Student: The target is the cell division protein ZapA from a Poribacteria bacterium: MDKKSIKVEIYGAQYTLRASDEDEMKVRKVAQLVDRIMKEIKSRTGYDSPANLAILAALNIADQLYDSQEQFEKIARRLIDNLDRVLTTTS

The starting binder is this nanobody: DVQLQASGGGSVQAGGSLRLSCVASQNIYRFLSLGWYRQVPGSQRERVALIGIEKITYAGSVEGRFTISRDNAKNSIYLQMNNLKPEDSAVYYCRALDLGIYWGQGTQVTVSS

Modelled complex:
Amino acid sequence: MDKKSIKVEIYGAQYTLRASDEDEMKVRKVAQLVDRIMKEIKSRTGYDSPANLAILAALNIADQLYDSQEQFEKIARRLIDNLDRVLTTTS
Amino acid sequence: DVQLQASGGGSVQAGGSLRLSCVASQNIYRFLSLGWYRQVPGSQRERVALIGIEKITYAGSVEGRFTISRDNAKNSIYLQMNNLKPEDSAVYYCRALDLGIYWGQGTQVTVSS
């Protein structure tokens, strides 16, 4: 396996991901996308928790991914349930 | 808690145009996405047009013919439907997403050949 460690920064936090040389640019582009979406959601909502912002970014991406409302709702229900637990944190 | 009211449906001949409107009871700027879905009997609601954070997405079958837009000052989103085809006949629903999923009431669009 020709995988290597790739370090990315998403919303001020560093993550180490394992990816092949062929996938490195795609992994970096995806990390940048998630970072941009989290920052835009922060700007619109004022939410400050990175965990909450990550869940909301996942909802936004899933919403773009699925054509069918039924397929989206299967994923969204889990994410929204986690969001409710996370949003009870102190600010 | 978000109420959405859709309007603008009706009957039109193929090639015609309609404009759907959806008014929200709250400020629409903060939503993660705003969109229009449609449903024919026996099928699931399918995405027609969606304003997300990074981009607007259209169903392939409507691209180039439909345009979604928003007016934050009026808490409204719109769907301009041009060059309508019989296969565009459906009940259309506006939808908003934030901490929950909110639907408007359906508005019927019927396109006759």
């Amino acid at each position: 396996m020709d995988k290597k460690s790739i370090k990315v920064e998403i919303y001020g936090a560093q993550y180490t991901l394992r990816a092949s040389d062929e996938d490195e640019m795609k992994v970096r582009k995806v990390a940048q996308l998630v970072d941009r979406i989290m920052k835009e959601i922060k700007s619109r909502t004022g939410y400050d928790s990175p965990a909450n912002l990550a869940i909301l970014a996942a909802l936004n991406i899933a919403d773009q991914l699925y054509d069918s409302q039924e397929q989206f709702e299967k994923i969204a229900r889990r994410l929204i349930d986690n969001l409710d637990r996370v949003l009870t944190t102190t600010s | 808690d978000v109420q959405l009211q859709a309007s603008g449906g009706g009957s039109v001949q193929a090639g015609g145009s309609l404009r759907l409107s959806c008014v929200a009871s709250q400020n629409i700027y903060r939503f993660l996405s705003l969109g229009w879905y449609r449903q024919v009997p026996g099928s699931q609601r399918e995405r027609v047009a969606l304003i997300g954070i990074e981009k607007i997405t259209y169903a392939g079958s409507v691209e180039g013919r439909f345009t979604i837009s928003r007016d934050n000052a009026k808490n409204s989103i719109y769907l301009q439907m041009n060059n309508l085809k019989p296969e565009d006949s459906a009940v259309y629903y506006c939808r908003a997403l934030d901490l929950g999923i909110y639907w408007g009431q359906g508005t019927q669009v019927t396109v006759s050949s």

How does it sit?

Tutor: It lies along a largely helical surface. Numbering runs sequentially along each chain, without an antibody scheme. The binder's L32 in CDR1 and I53 in CDR2 cover a hydrophobic patch around target I41. Its S33 and R95 bond to target D63, CDR3 reaches target F72 and L83, and framework residues 44 to 47 run alongside target 67 to 70. All structures and binding outcomes here are computed by prediction, not measured.

Student: What does T57S/L99G do?

Tutor: It is predicted to be advantageous. In CDR2, serine keeps threonine's hydrogen bond to target Q64, and binder K55 gains a backbone bond there. In CDR3, glycine gives up leucine's packing against target Y47, L83 and L87. Added loop flexibility might compensate, but neither swap is isolated. This candidate becomes the parent, the design that further swaps build on.

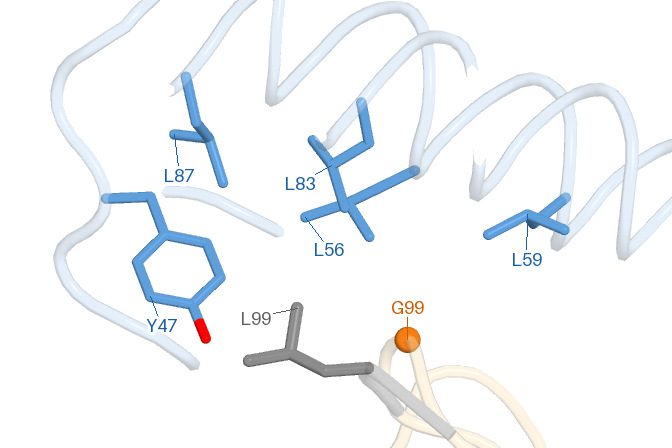
L99G near target Y47, L83 and L87, with the old side chain gray, the new one orange and target residues blue. The close-ups each come from a single predicted structure, whose polar contacts are dashed; some don't hold up in repeat predictions, and the text doesn't count them.

Student: And E54L/K55R/G99L?

Tutor: Predicted affinity decreases. Binder L54 still rests against target I37, but R55 loses lysine's backbone bond and packing with target Q64, and the restored L99 only grazes the target. A looser hold on Q64 may be the cost.

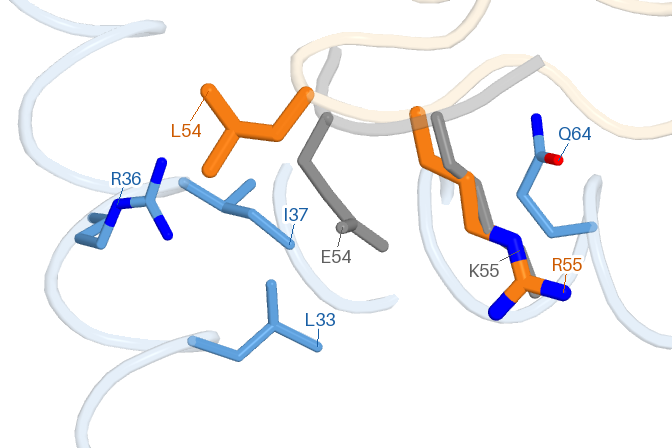
E54L and K55R with target L33, R36, I37 and Q64.

Student: What about Y29R/L50F/L97R?

Tutor: It comes out far behind in the prediction, with no reliable binding arrangement. In the parent, Y29 skims target R44, L50 lies against target D63 and Q64, and L97 against D63 and F72. A bulky ring or new positive charges could disturb that fit, but the cause is unresolved.

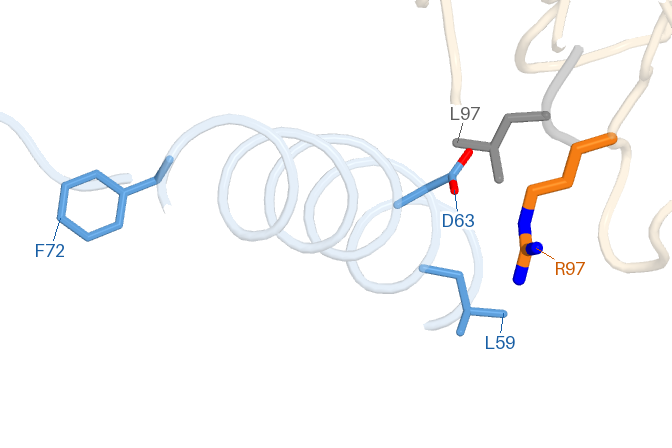
L97R beside target L59, D63 and F72.

Student: How does E54V/K55G/D98L fare?

Tutor: It is expected to hurt badly. Binder V54 keeps target I37 but loses L33, while L98 in CDR3 makes only glancing contact. Binder G55 and L50 both slacken against target Q64, again suggesting that this glutamine matters.

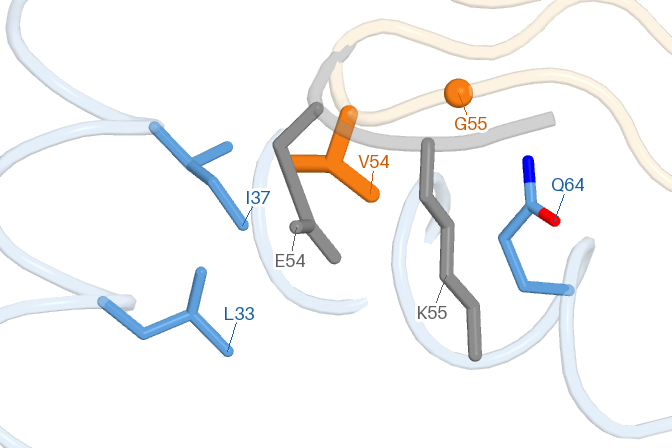
E54V and K55G near target L33, I37 and Q64.

Student: Next, I51L/I53L/G99Q?

Tutor: That is predicted to be harmful. Binder 51 has little contact either way, and Q99 gains a hydrogen bond to target Y47. However, L53 trades target I37 for R44 and loses the backbone bond to N60, and bonds from binder F31 and K55 also disappear. Isoleucine's branching may seat CDR2 better.

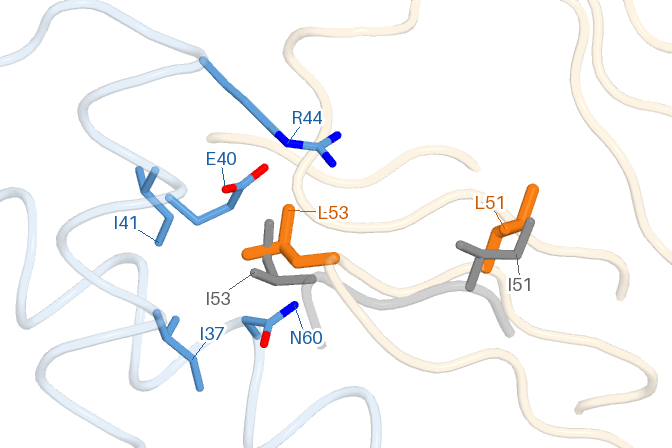
I53L and I51L with target I37, E40, I41, R44 and N60.

Student: What happens with Y29K/L97I/G100D?

Tutor: Predicted affinity increases, making this the parent. Binder K29 hardly reaches target R44, I97 keeps F72 but leaves D63, and D100 sits near a like charge, target D84. Those contacts don't explain the gain. Elsewhere, binder L32 now leans on target R44 and binder Y37 bonds to Q69, which may contribute.

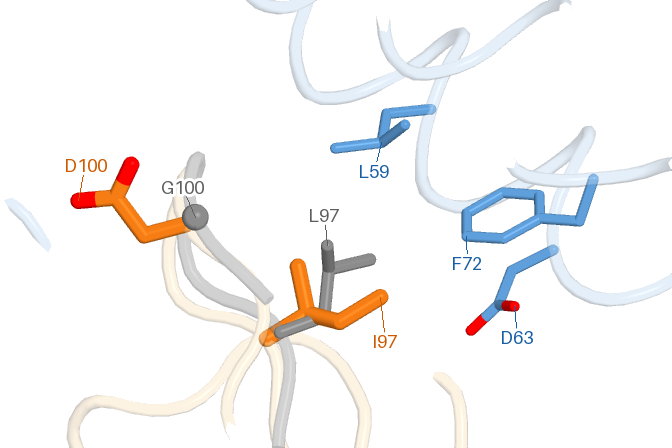
L97I and G100D, with target L59, D63 and F72.

Student: And L50H/E54Y/R95V?

Tutor: It is predicted to be severely damaging, and no dependable complex emerges. The swaps remove salt bridges from binder E54 to target R36 and from binder R95 to target D63, and put a polar ring where L50 met D63 and Q64. Any of these could be responsible.

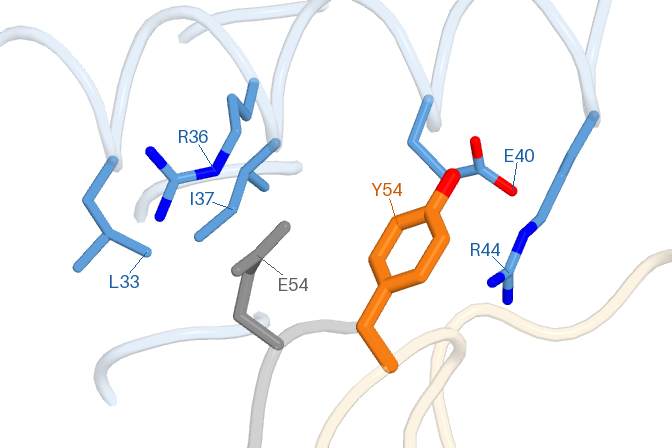
E54Y laid onto the parent's pose, near target L33, R36, I37, E40 and R44.

Student: What of E54I/K55R/D98N?

Tutor: This comes out behind in the prediction. Binder I54 keeps hydrophobic contact with target L33 and I37 but cannot pair with R36, and R55 again loses the backbone bond to Q64. Position 98 stays clear of the target, so the CDR2 swaps are the likelier cause.

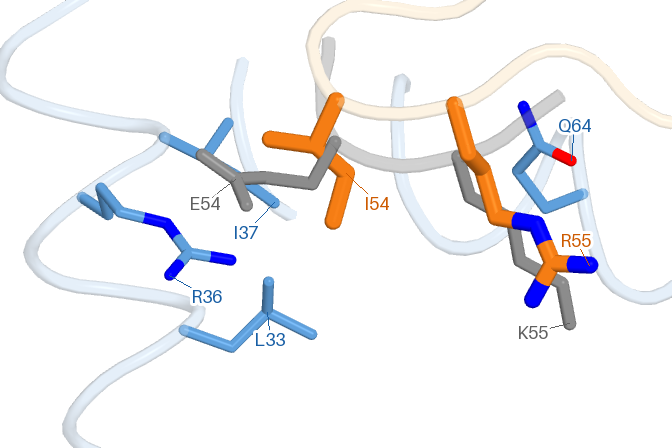
E54I and K55R beside target L33, R36, I37 and Q64.

Student: How about F31L/G52N/D98L?

Tutor: It is predicted to be helpful and becomes the parent. Where glycine offered almost nothing, binder N52 hydrogen-bonds to target N60 and Q64; an amide can both donate and accept, which suits these partners. Binder L31 retains the backbone bond to target R44, binder R30 gains a bond to R44's backbone, and L98 contacts the target only lightly. N52 is the plausible driver, though it is not isolated. Binder E54 loses its salt bridge to R36, so that pairing appears dispensable.

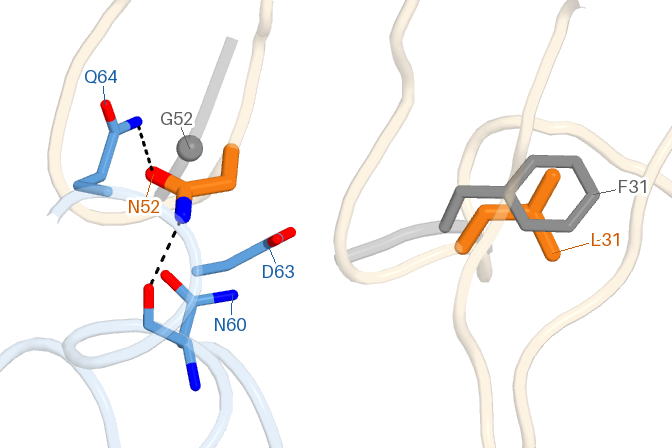
G52N and F31L, with target N60, D63 and Q64.

Student: What does L32I/D100W do?

Tutor: Predicted affinity decreases. Binder I32 holds target I41 and L56 but loses R44, and binder R30's bond goes too. W100 lies against target I80, replacing the salt bridge that this parent's D100 makes with target R77. Either loss could matter.

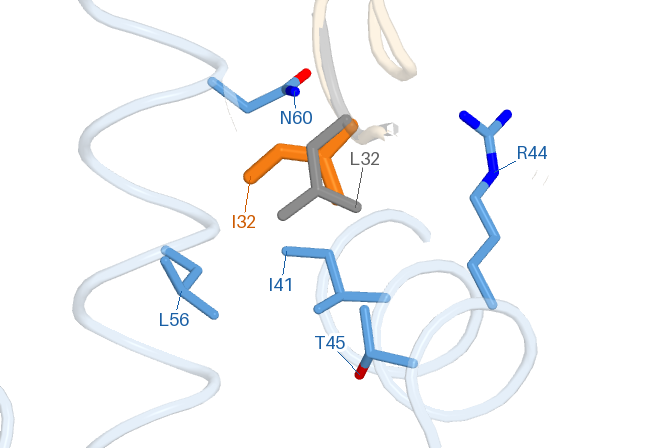
L32I among target I41, R44, T45, L56 and N60.

Student: And S33E/L50R/E54D?

Tutor: It is expected to hurt greatly, and the binder finds no convincing placement. Binder S33 bonded to target D63, which glutamate would probably repel. Arginine adds length and charge where L50 fitted, and aspartate shortens the side chain that reached target L33. Their effects can't be separated.

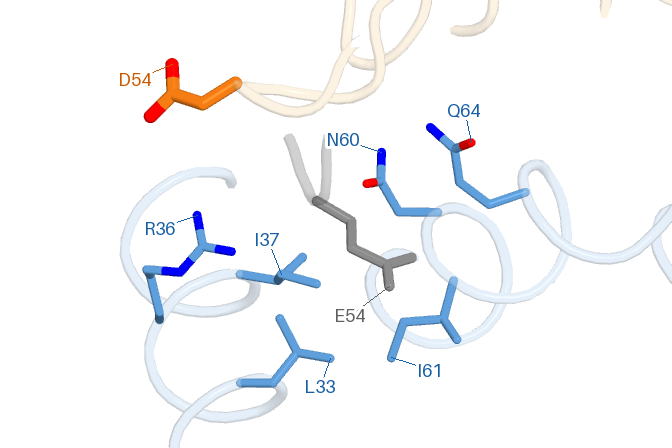
E54D laid onto the parent's pose, near target L33, R36, I37, N60, I61 and Q64.

Student: What about I53A/K55P/I101V?

Tutor: This falls far behind in the prediction, without a trustworthy pose. Alanine removes most of the binder side chain covering target I37 and I41. Proline constrains the backbone that bonded to target Q64, and valine trims the residue meeting target E73 and I80. Each might weaken the fit.

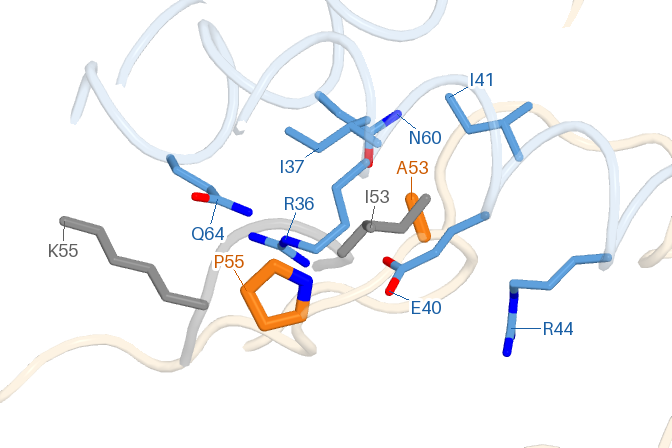
I53A and K55P with target R36, I37, E40, I41, R44, N60 and Q64.

Student: How does L31R/L32I fare?

Tutor: It is predicted to be damaging. Binder R31 keeps the backbone bond to target R44, but I32 again loses its packing there, and binder R30's bond vanishes. The repeat suggests that leucine's shape suits position 32, although R31 may share the blame.

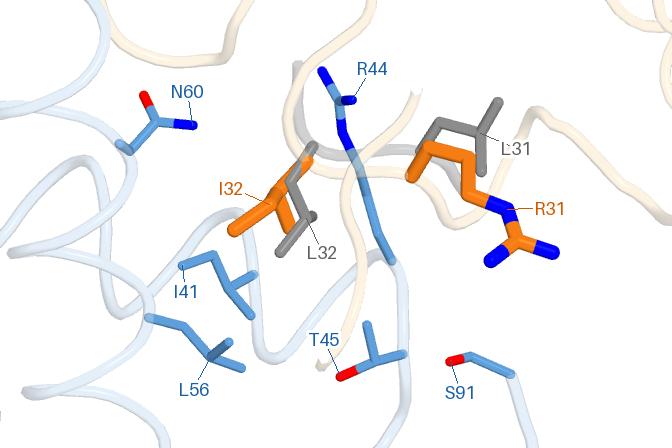
L32I and L31R, with target I41, R44, T45, L56, N60 and S91.

Student: Next, L32F/N52I/G99M?

Tutor: Predicted affinity decreases sharply, and no credible docking remains. Isoleucine cannot make binder N52's side-chain bonds to target N60 and Q64, and phenylalanine may crowd L32's site. Methionine replaces a glycine that scarcely met the target, so I suspect the other swaps more.

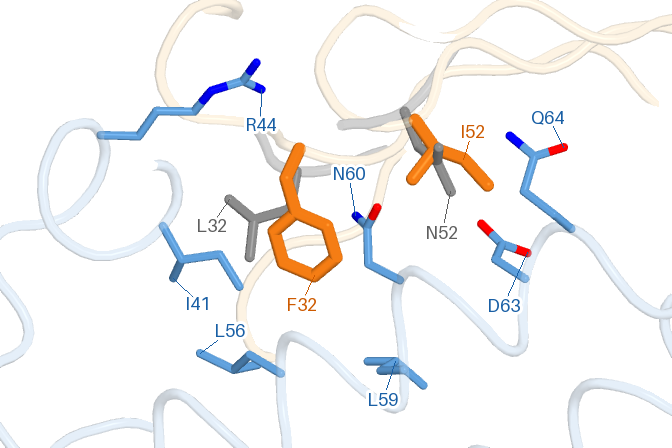
L32F and N52I laid onto the parent's pose, near target I41, R44, L56, L59, N60, D63 and Q64.

Student: And L31I/G99Y?

Tutor: It is predicted to be tolerated, about level with the parent, which stays. Binder I31 preserves the backbone bond to target R44, and Y99 merely brushes target Y47, I80 and L83. Binder R30's bond disappears here too, so its loss alone probably doesn't explain the earlier setbacks.

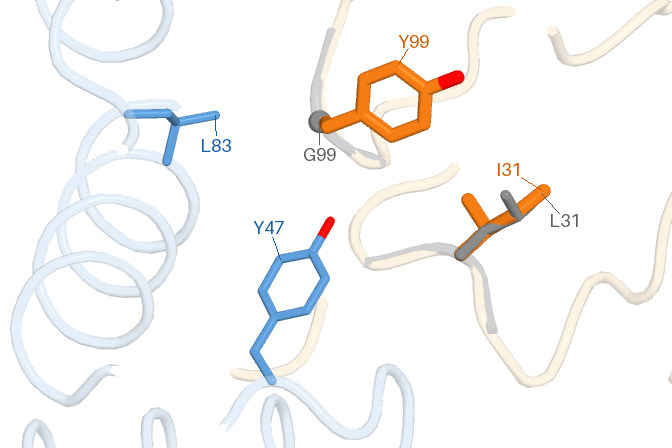
G99Y and L31I, with target Y47 and L83.

Student: What happens with L32F/I101L?

Tutor: That is predicted to be very harmful. Binder F32 keeps target L56 but loses I41, R44 and the backbone bond to N60, and binder I53 also loosens from N60. L101 exchanges target I80 for F72. The ring seems to unseat the hydrophobic patch, though L101 could contribute.

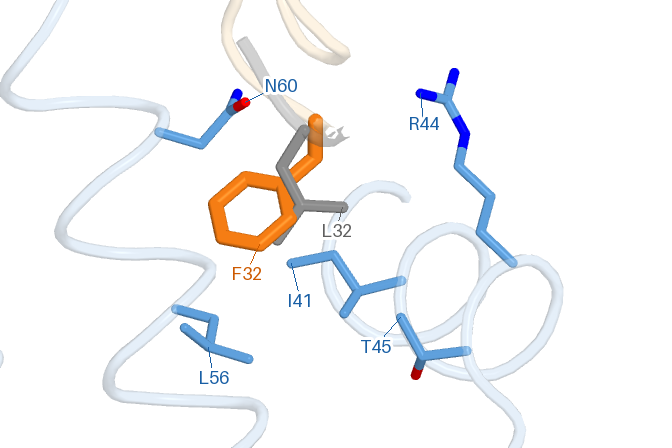
L32F among target I41, R44, T45, L56 and N60.

Student: What of R95Y/L98I?

Tutor: It is expected to hurt a great deal. Binder Y95 hydrogen-bonds to target D63 but gives up arginine's salt bridge and its bond to Q69, while I98 loses an already faint contact. Binder R47 now pairs with D63, apparently without compensating, which suggests that the charge belongs at 95.

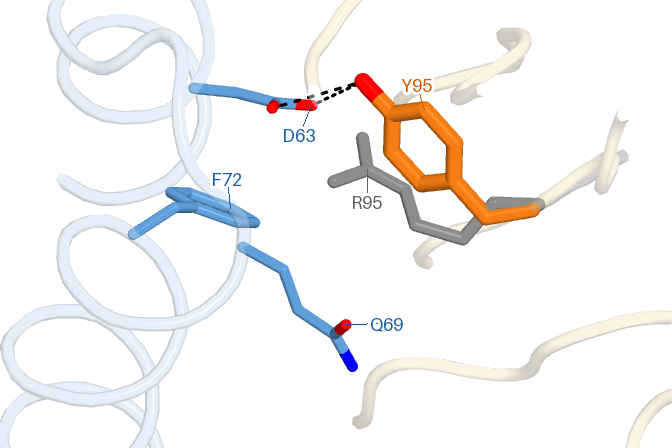
R95Y beside target D63, Q69 and F72.

Student: Which design is best overall?

Tutor: The parent carrying Y29K/F31L/G52N/T57S/L97I/D98L/L99G/G100D comes out far ahead of the start in the prediction, with a confidently modelled interface.

Its sequence is: DVQLQASGGGSVQAGGSLRLSCVASQNIKRLLSLGWYRQVPGSQRERVALINIEKISYAGSVEGRFTISRDNAKNSIYLQMNNLKPEDSAVYYCRAILGDIYWGQGTQVTVSS

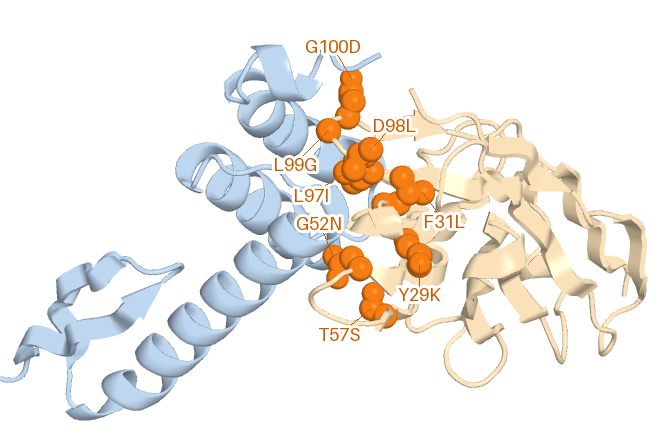
The final complex, with the target pale blue, the binder pale orange and side chains that differ from the start as orange spheres.

Student: So what does this target want from a binder?

Tutor: The predictions favor aliphatic side chains of the right shape, leucine at binder 32 and isoleucine at 53, over the patch around target I41. For target N60 and Q64, they favor hydrogen bonds from binder N52, S57 and the backbone of E54 and K55, with L50 packed alongside. Target D63 suits a small donor at binder 33 and arginine at 95.

Further along, binder I97 and I101 cover target F72 and I80, and D100 pairs with target R77. The framework contributes too, with binder R47 pairing with target D67, and binder Y37 and W103 resting on Q69. Binder 31 and 99 look more permissive.

The predictions argue against isoleucine or phenylalanine at binder 32, an acid facing target D63, and replacing binder L50, I53, E54, K55 or R95. Because every candidate combines swaps, these preferences for individual positions remain inferences.